A tryptophan in the N-terminal helix of the target, the HTH-type transcriptional activator RhaS from Gammaproteobacteria, marked one end of a largely helical binding site. The starting design, a 94-residue minibinder, met this site mainly with its first and fourth helices. Every structure and outcome here came from a prediction model, so the effects on binding are plausible estimates rather than measurements.

Target sequence: MKLLQRWLRKHFRLTKSIPGPLKQALESFNENAAPGVLNEQISVSQRHVERLFKHWMEMTPKQYQRILRVKRAIDYIREHSRANLAEVAHQFGFSDQAHMTREFRAIARITPGKV

Starting binder: MTEEKLDKVFKAARKAAREKFIKAILNDDVTAEEAGDLYEKSIERAFKKFLKKNNLEELEKKIFNSPDFKELLGSQKSLGKDIYSLILENKKSQ

Computed backbone of the complex, before any changes:
Amino acid sequence: MKLLQRWLRKHFRLTKSIPGPLKQALESFNENAAPGVLNEQISVSQRHVERLFKHWMEMTPKQYQRILRVKRAIDYIREHSRANLAEVAHQFGFSDQAHMTREFRAIARITPGKV
Amino acid sequence: MTEEKLDKVFKAARKAAREKFIKAILNDDVTAEEAGDLYEKSIERAFKKFLKKNNLEELEKKIFNSPDFKELLGSQKSLGKDIYSLILENKKSQ
Repeated sequence: MKLLQRWLRKHFRLTKSIPGPLKQALESFNENAAPGVLNEQISVSQRHVERLFKHWMEMTPKQYQRILRVKRAIDYIREHSRANLAEVAHQFGFSDQAHMTREFRAIARITPGKV
Repeated sequence: MTEEKLDKVFKAARKAAREKFIKAILNDDVTAEEAGDLYEKSIERAFKKFLKKNNLEELEKKIFNSPDFKELLGSQKSLGKDIYSLILENKKSQ
């Protein structure tokens, strides 16, 4: 009983807040259009950022950036019901509409036309 | 019953919950509060499932009735709301 209570308290403290360097990395990714490269303005090493992402987010920084790009495209399509999907692909940094469709299927399990 | 086994189970639960959470906030028009609730409940459900899978289901009542666990789940709801805000409210102008 007391072992479980200690375990619970330990995990509560470890997962309570997002570290400042992770917040900086997450915020800086909003300035990148293409996944795969961390913003060089981040004050900590790339390996440190990758460790923080694995621990707190359970994903890589690259996967996070792919998710963010898809999310931005989804939000735009929802706000612009007559959006040209080929233009949306270019606007949000996909190489073409087919690439955007593959990313939507892989990450959100939906096509841009079904948004 | 060791902390290592519980750590592993809880980590697996968070990973499963994260995957479900990301898909939901990308596909559904949810509020921050709803996203936080989803993250919390996804962790709770996955943790129950993995406790059973690891022959630890006898601990379920003790853990889930504990005030400390309720507090832990509340912290996960807050984390889910923070992740939601960083993903959805941190828009770049275009």

Each step introduced one or two mutations into the parent sequence, the best binder up to that point.

## Step 1: Position 3

Glu3Ser left predicted affinity essentially unchanged and was not kept. In helix 1, the glutamate had rested against target Leu3 and Trp7 and formed a salt bridge with target Lys10. Serine lost the bridge and only grazed the other residues, suggesting that the ion pair contributed little.

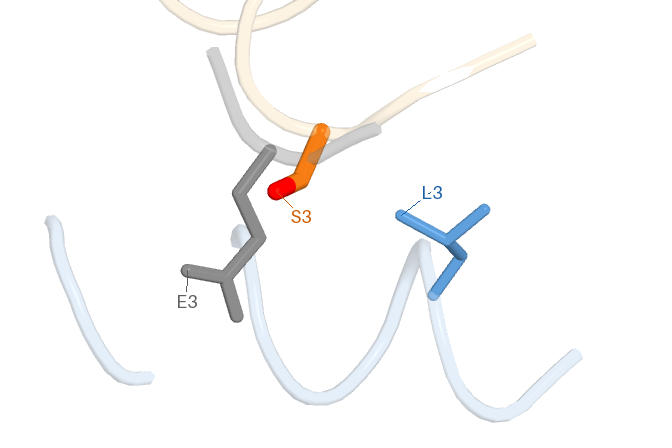
Glu3Ser near target Leu3, with the old binder laid onto the new pose; in the close-ups, old side chains are gray, new ones orange and target residues blue. The close-ups each come from a single predicted structure, whose polar contacts are dashed; the text follows the consensus of the predictions, so the two can differ.

## Step 2: Positions 23 and 28

Lys23Arg/Asp28Phe performed like the parent in silico and was set aside. The lysine had brushed target Ile107, whereas arginine lay against target Arg109, perhaps offsetting added contact with charge repulsion. In the binder's adjoining loop, Asp28 had skimmed target Arg78, and phenylalanine found no lasting partner.

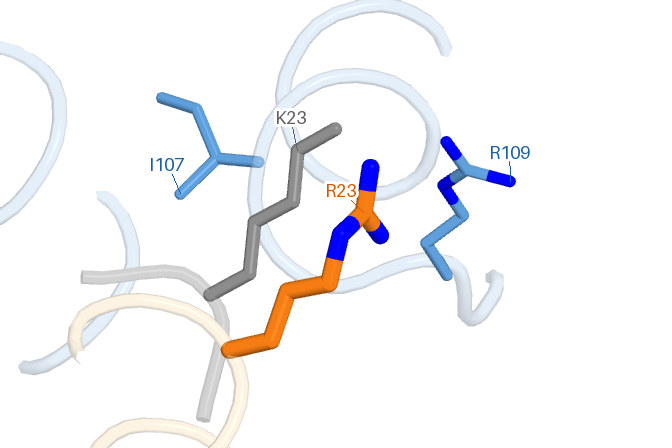
Lys23Arg with target Ile107 and Arg109.

## Step 3: Positions 6 and 27

The calculation was indifferent to Leu6Trp/Asn27Ile, so the parent stood. The new tryptophan preserved leucine's contact with target Trp7 and also reached target Leu4. Isoleucine gave up asparagine's hydrogen bond to the target Ala108 backbone but added packing with target Ile110. The binder's backbone bond to target Arg78 survived.

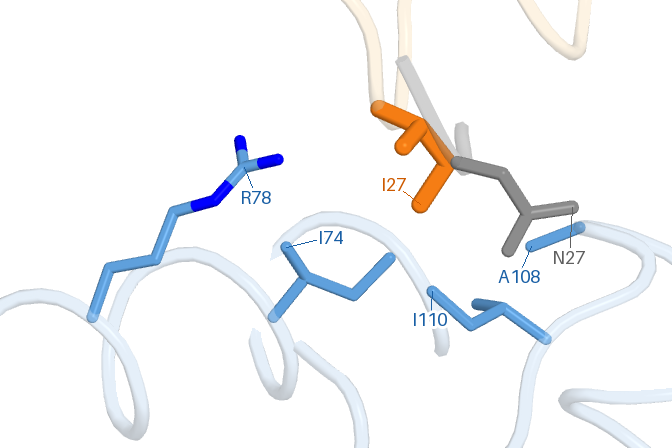
Asn27Ile with target Ile74, Arg78, Ala108 and Ile110.

## Step 4: Positions 71 and 72

Glu71Ser/Leu72Ile was level with the parent by the score and went no further. Both original helix 4 residues had leaned on target Phe12. Serine only grazed target Thr15, while isoleucine settled against target His11 and Leu14, apparently an adequate substitute for the lost packing.

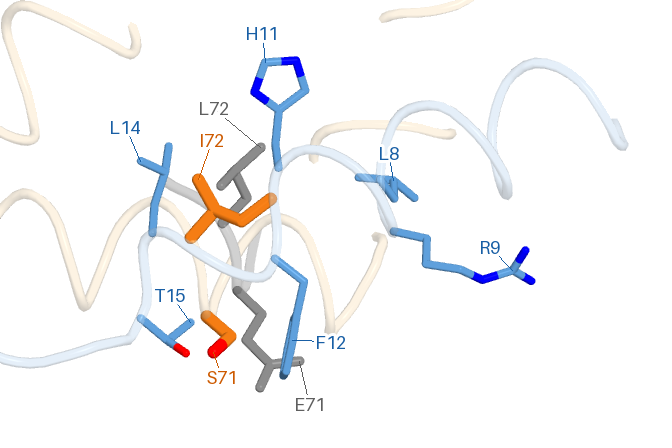
Glu71Ser/Leu72Ile with target His11, Phe12, Leu14 and Thr15.

## Step 5: Position 72

With Leu72Phe, predicted affinity held steady, and the mutation was not adopted. The ring exchanged leucine's contact with target Phe12 for target Trp7, Leu8 and His11. This patch seemed to accept hydrophobic side chains of several shapes without rewarding extra bulk.

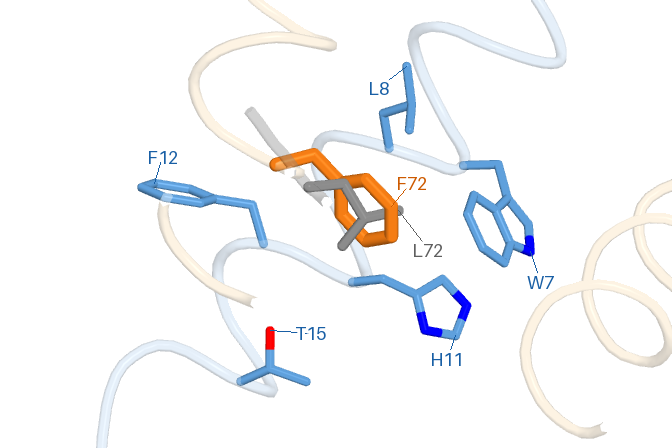
Leu72Phe with target Trp7, Leu8, His11 and Phe12.

## Step 6: Positions 10 and 72

Phe10Ile/Leu72Asp underperformed in silico and was discarded. Binder Phe10 had lain against target Trp7 and His11, and binder Leu72 against target Phe12, but the mutant could not be placed reliably. Losing an aromatic ring or putting a charge into this hydrophobic patch could each have been responsible.

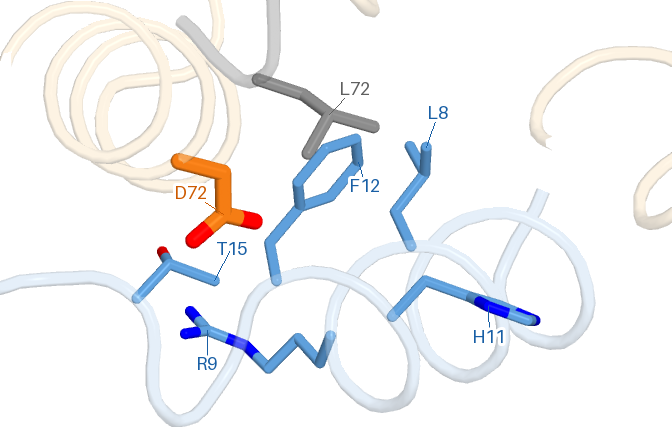
Leu72Asp with target Leu8, Arg9, His11 and Phe12.

## Step 7: Positions 5 and 24

Lys5Glu/Ala24Asp made no appreciable difference to the calculation and was left behind. Neither helix 1 position engaged the target consistently before or after, which probably explained why the added negative charge was tolerated.

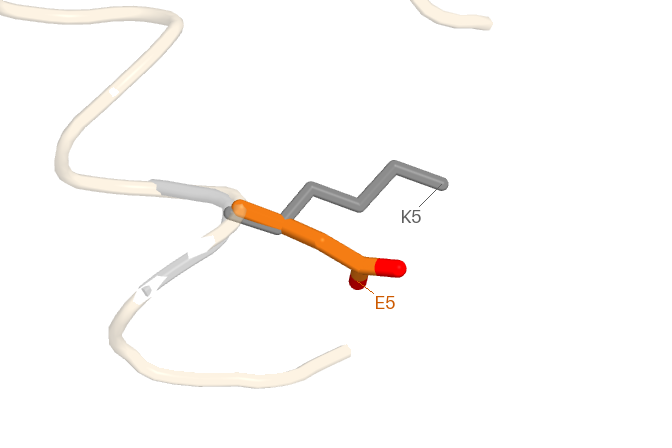
Lys5Glu, with no target residue near enough to be drawn.

## Step 8: Position 82

Asp82Glu raised predicted affinity and became the parent sequence. From helix 4, aspartate had scarcely reached Ile18 in a target loop, whereas glutamate packed against it. Since the charge was the same, the gain probably came from the reach of one extra methylene group.

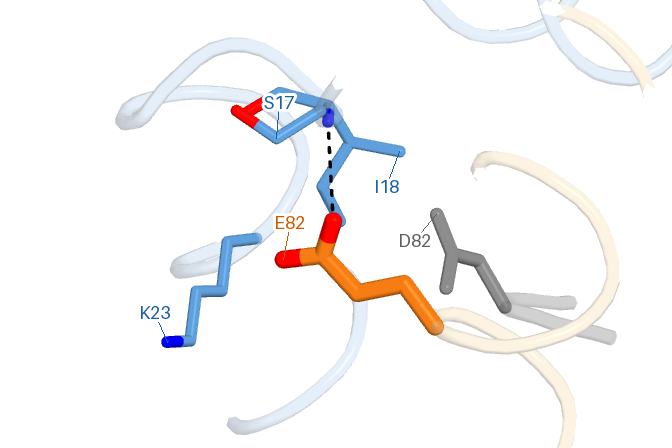
Asp82Glu with target Ser17, Ile18 and Lys23.

## Step 9: Position 15

Lys15Arg was favored by the calculation and joined Glu82 in the parent. The helix 1 lysine had made only glancing contact with target Glu58; arginine lay along it and formed a salt bridge. Its longer reach and broad guanidinium group plausibly suited the carboxylate better.

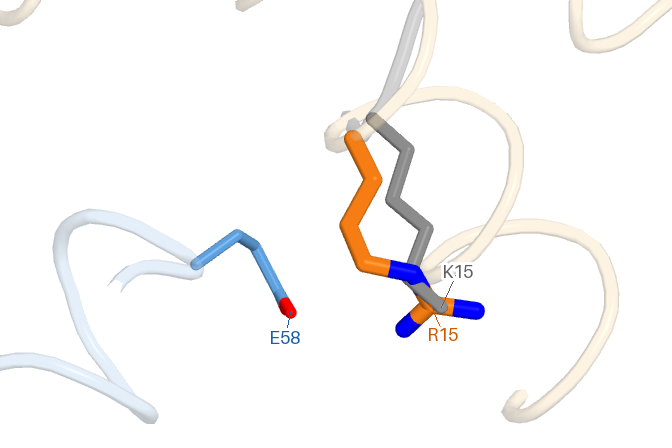
Lys15Arg with target Glu58.

## Step 10: Position 75

Ser75Val proved inferior by the score and was rejected. In this parent, the helix 4 serine hydrogen-bonded to the backbone of target Leu14 and touched target Thr15. Valine, having no hydroxyl, rested against target Lys16 instead, and binder Leu72 lost contact with target His11 and Leu14. Nonpolar packing apparently could not replace the hydrogen bond.

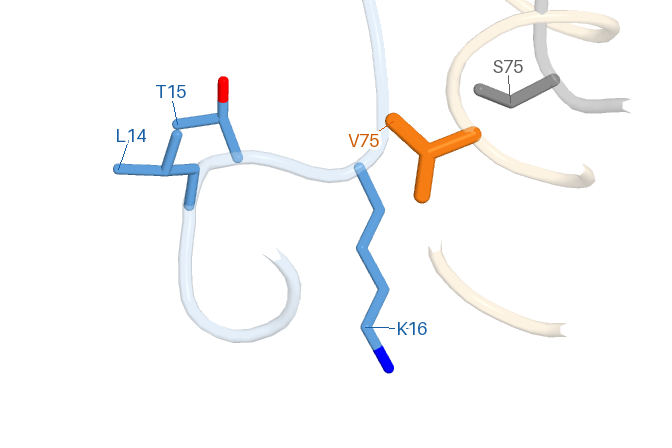
Ser75Val with target Leu14, Thr15 and Lys16.

## Step 11: Positions 27 and 59

Predicted affinity fell with Asn27Glu/Leu59Phe, and the pair was dropped. Asparagine now lay only loosely against target Arg78, Ala108 and Ile110; glutamate merely brushed Arg78, forming no salt bridge. In helix 3, phenylalanine reached target Met1, where leucine had lacked a partner. These contacts did not clearly explain the loss.

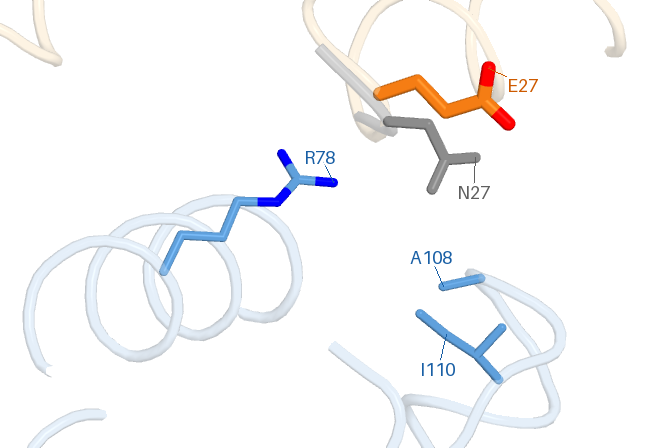
Asn27Glu with target Arg78, Ala108 and Ile110.

## Step 12: Positions 7 and 80

Asp7Thr/Gly80Phe outperformed the parent in silico and was carried forward. Aspartate had hydrogen-bonded to target His11, whereas threonine bonded to target Trp7. In helix 4, phenylalanine supplied a ring against target Met57, where glycine had made no sustained contact. Methionine pairs well with aromatic rings, and replacing glycine often steadies a helix, but neither mutation could be credited alone.

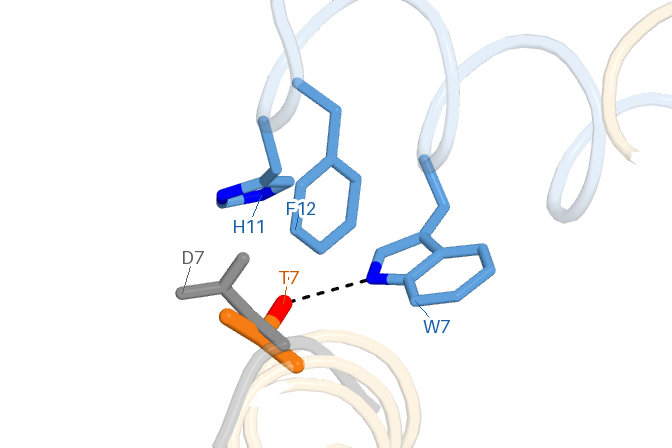
Asp7Thr with target Trp7, His11 and Phe12.

## Step 13: Positions 68 and 69

The calculation disfavored Asp68Gln/Phe69Leu, which was not retained. Glutamine traded aspartate's salt bridge with target Arg9 for contact with target Leu8 and Phe12. Leucine hardly reached target Leu8, against which phenylalanine had packed. Either loss at this end of helix 4 might have mattered.

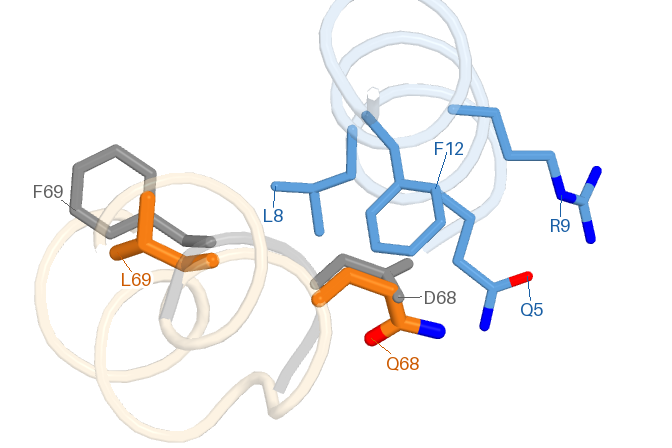
Asp68Gln/Phe69Leu with target Leu8, Arg9 and Phe12.

## Step 14: Position 83

Ile83Thr lowered predicted affinity sharply, so isoleucine stayed. Both residues touched target Met57, and that contact alone did not account for the drop. Binder Leu86, however, lost target Ile18, and binder Ser75 lost its backbone partner, now target Thr15. A smaller, polar residue may have unsettled the hydrophobic face of helix 4.

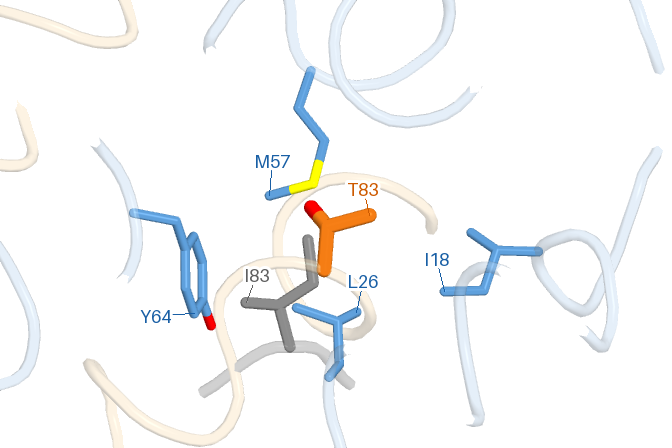
Ile83Thr with target Ile18, Leu26, Met57 and Tyr64.

## Step 15: Position 80

Phe80Tyr was inferior by the score and was abandoned. Phenylalanine's packing with target Met57 gave way to a hydrogen bond to that residue's backbone, while binder Phe10 and Leu72 lost target Phe12. Accommodating the hydroxyl probably cost more than the bond returned.

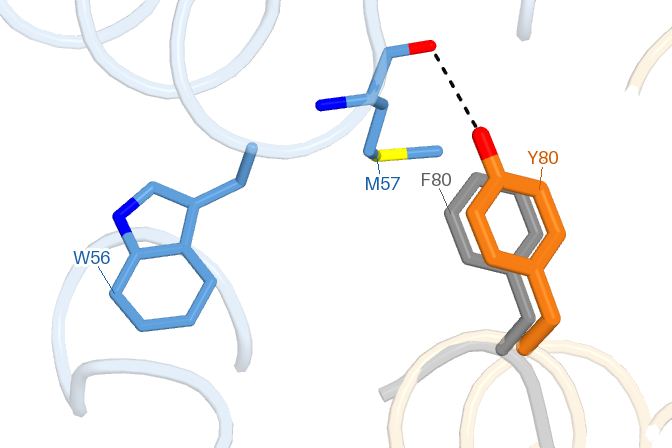
Phe80Tyr with target Trp56 and Met57.

## Step 16: Position 86

Leu86Thr underperformed in silico, leaving the parent in place. From helix 4, leucine had spanned target Ile18, Lys23, Leu26 and Glu27, whereas threonine retained only Leu26 and Glu27. The shorter, more polar side chain presumably left this surface underfilled.

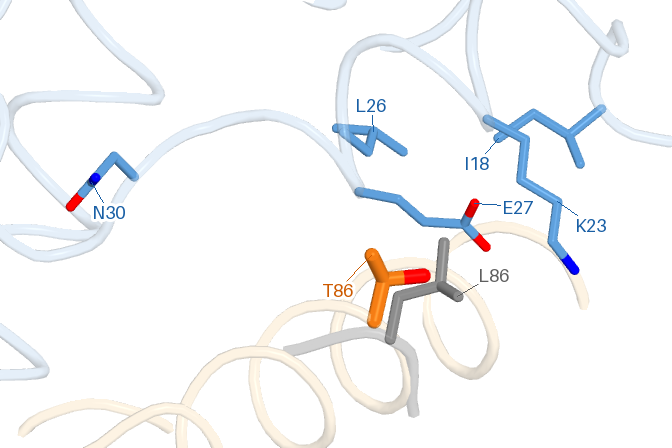
Leu86Thr with target Ile18, Lys23, Leu26 and Glu27.

## Step 17: Position 75

Ser75Val, introduced into the current parent, was disfavored by the calculation and discarded. Serine had touched target Leu14 and hydrogen-bonded to the target Thr15 backbone. Valine contacted target Thr15, Lys16 and Trp56 but could not supply that bond. As in step 10, the loop appeared to prefer a small polar partner.

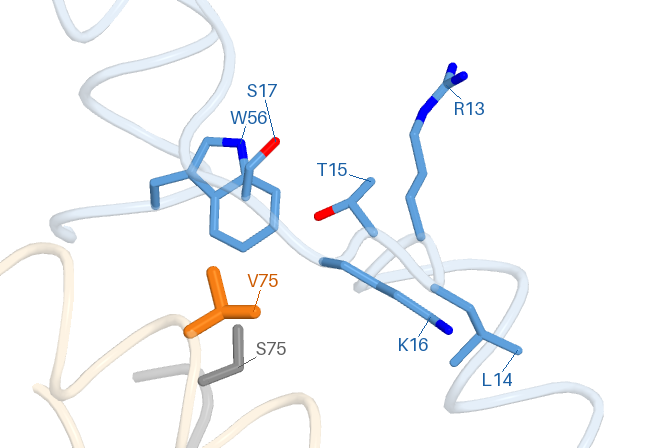
Ser75Val with target Leu14, Thr15, Lys16 and Trp56.

## Step 18: Position 15

Predicted affinity fell steeply with Arg15Pro, and arginine was retained. Proline lost the salt bridge to target Glu58 and scarcely touched that residue. Lacking a backbone amide hydrogen, it probably also distorted helix 1.

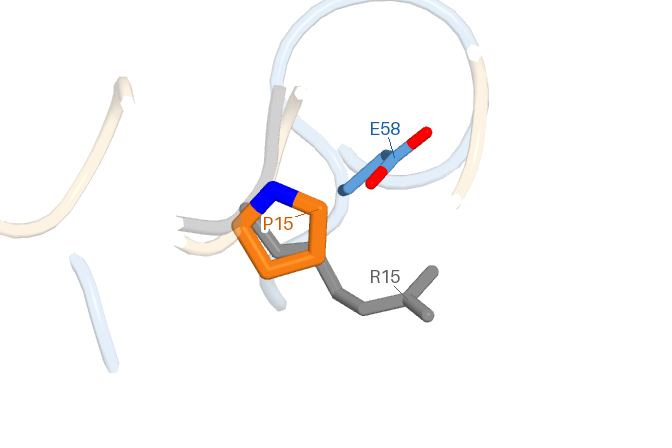
Arg15Pro with target Glu58.

## The resulting binder

The best design was that of step 12, carrying Asp7Thr/Lys15Arg/Gly80Phe/Asp82Glu. It was far superior to the starting binder by the score, and its interface was predicted with confidence.

Final binder: MTEEKLTKVFKAARRAAREKFIKAILNDDVTAEEAGDLYEKSIERAFKKFLKKNNLEELEKKIFNSPDFKELLGSQKSLFKEIYSLILENKKSQ

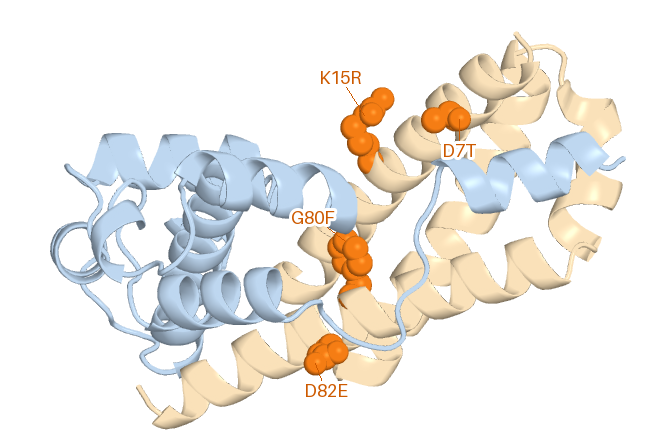
The final complex, with the target pale blue, the binder pale orange and side chains that differ from the start as orange spheres.

## What the target wanted

The predictions favored a hydrophobic face on binder helix 4: Phe80 and Ile83 against target Met57, and Leu86 across target Ile18 and Leu26. Beside it, they favored the long Glu82 reaching target Ile18 and the small Ser75 hydrogen-bonding to the loop backbone. On helix 1, they preferred Arg15 opposite target Glu58.

Around target Trp7, Leu8 and Phe12, the best model placed binder Thr7, Phe10, Phe69 and a hydrophobic residue at position 72, with Asp68 paired to target Arg9. The evidence for these came mostly from double mutants and was less decisive.

The changes most strongly disfavored were threonine at binder position 83 and proline at 15, followed by valine at 75, tyrosine at 80 and threonine at 86. Additional contacts alone did not ensure a computed gain; the calculation appeared to reward side chains whose length and polarity matched the surface opposite them.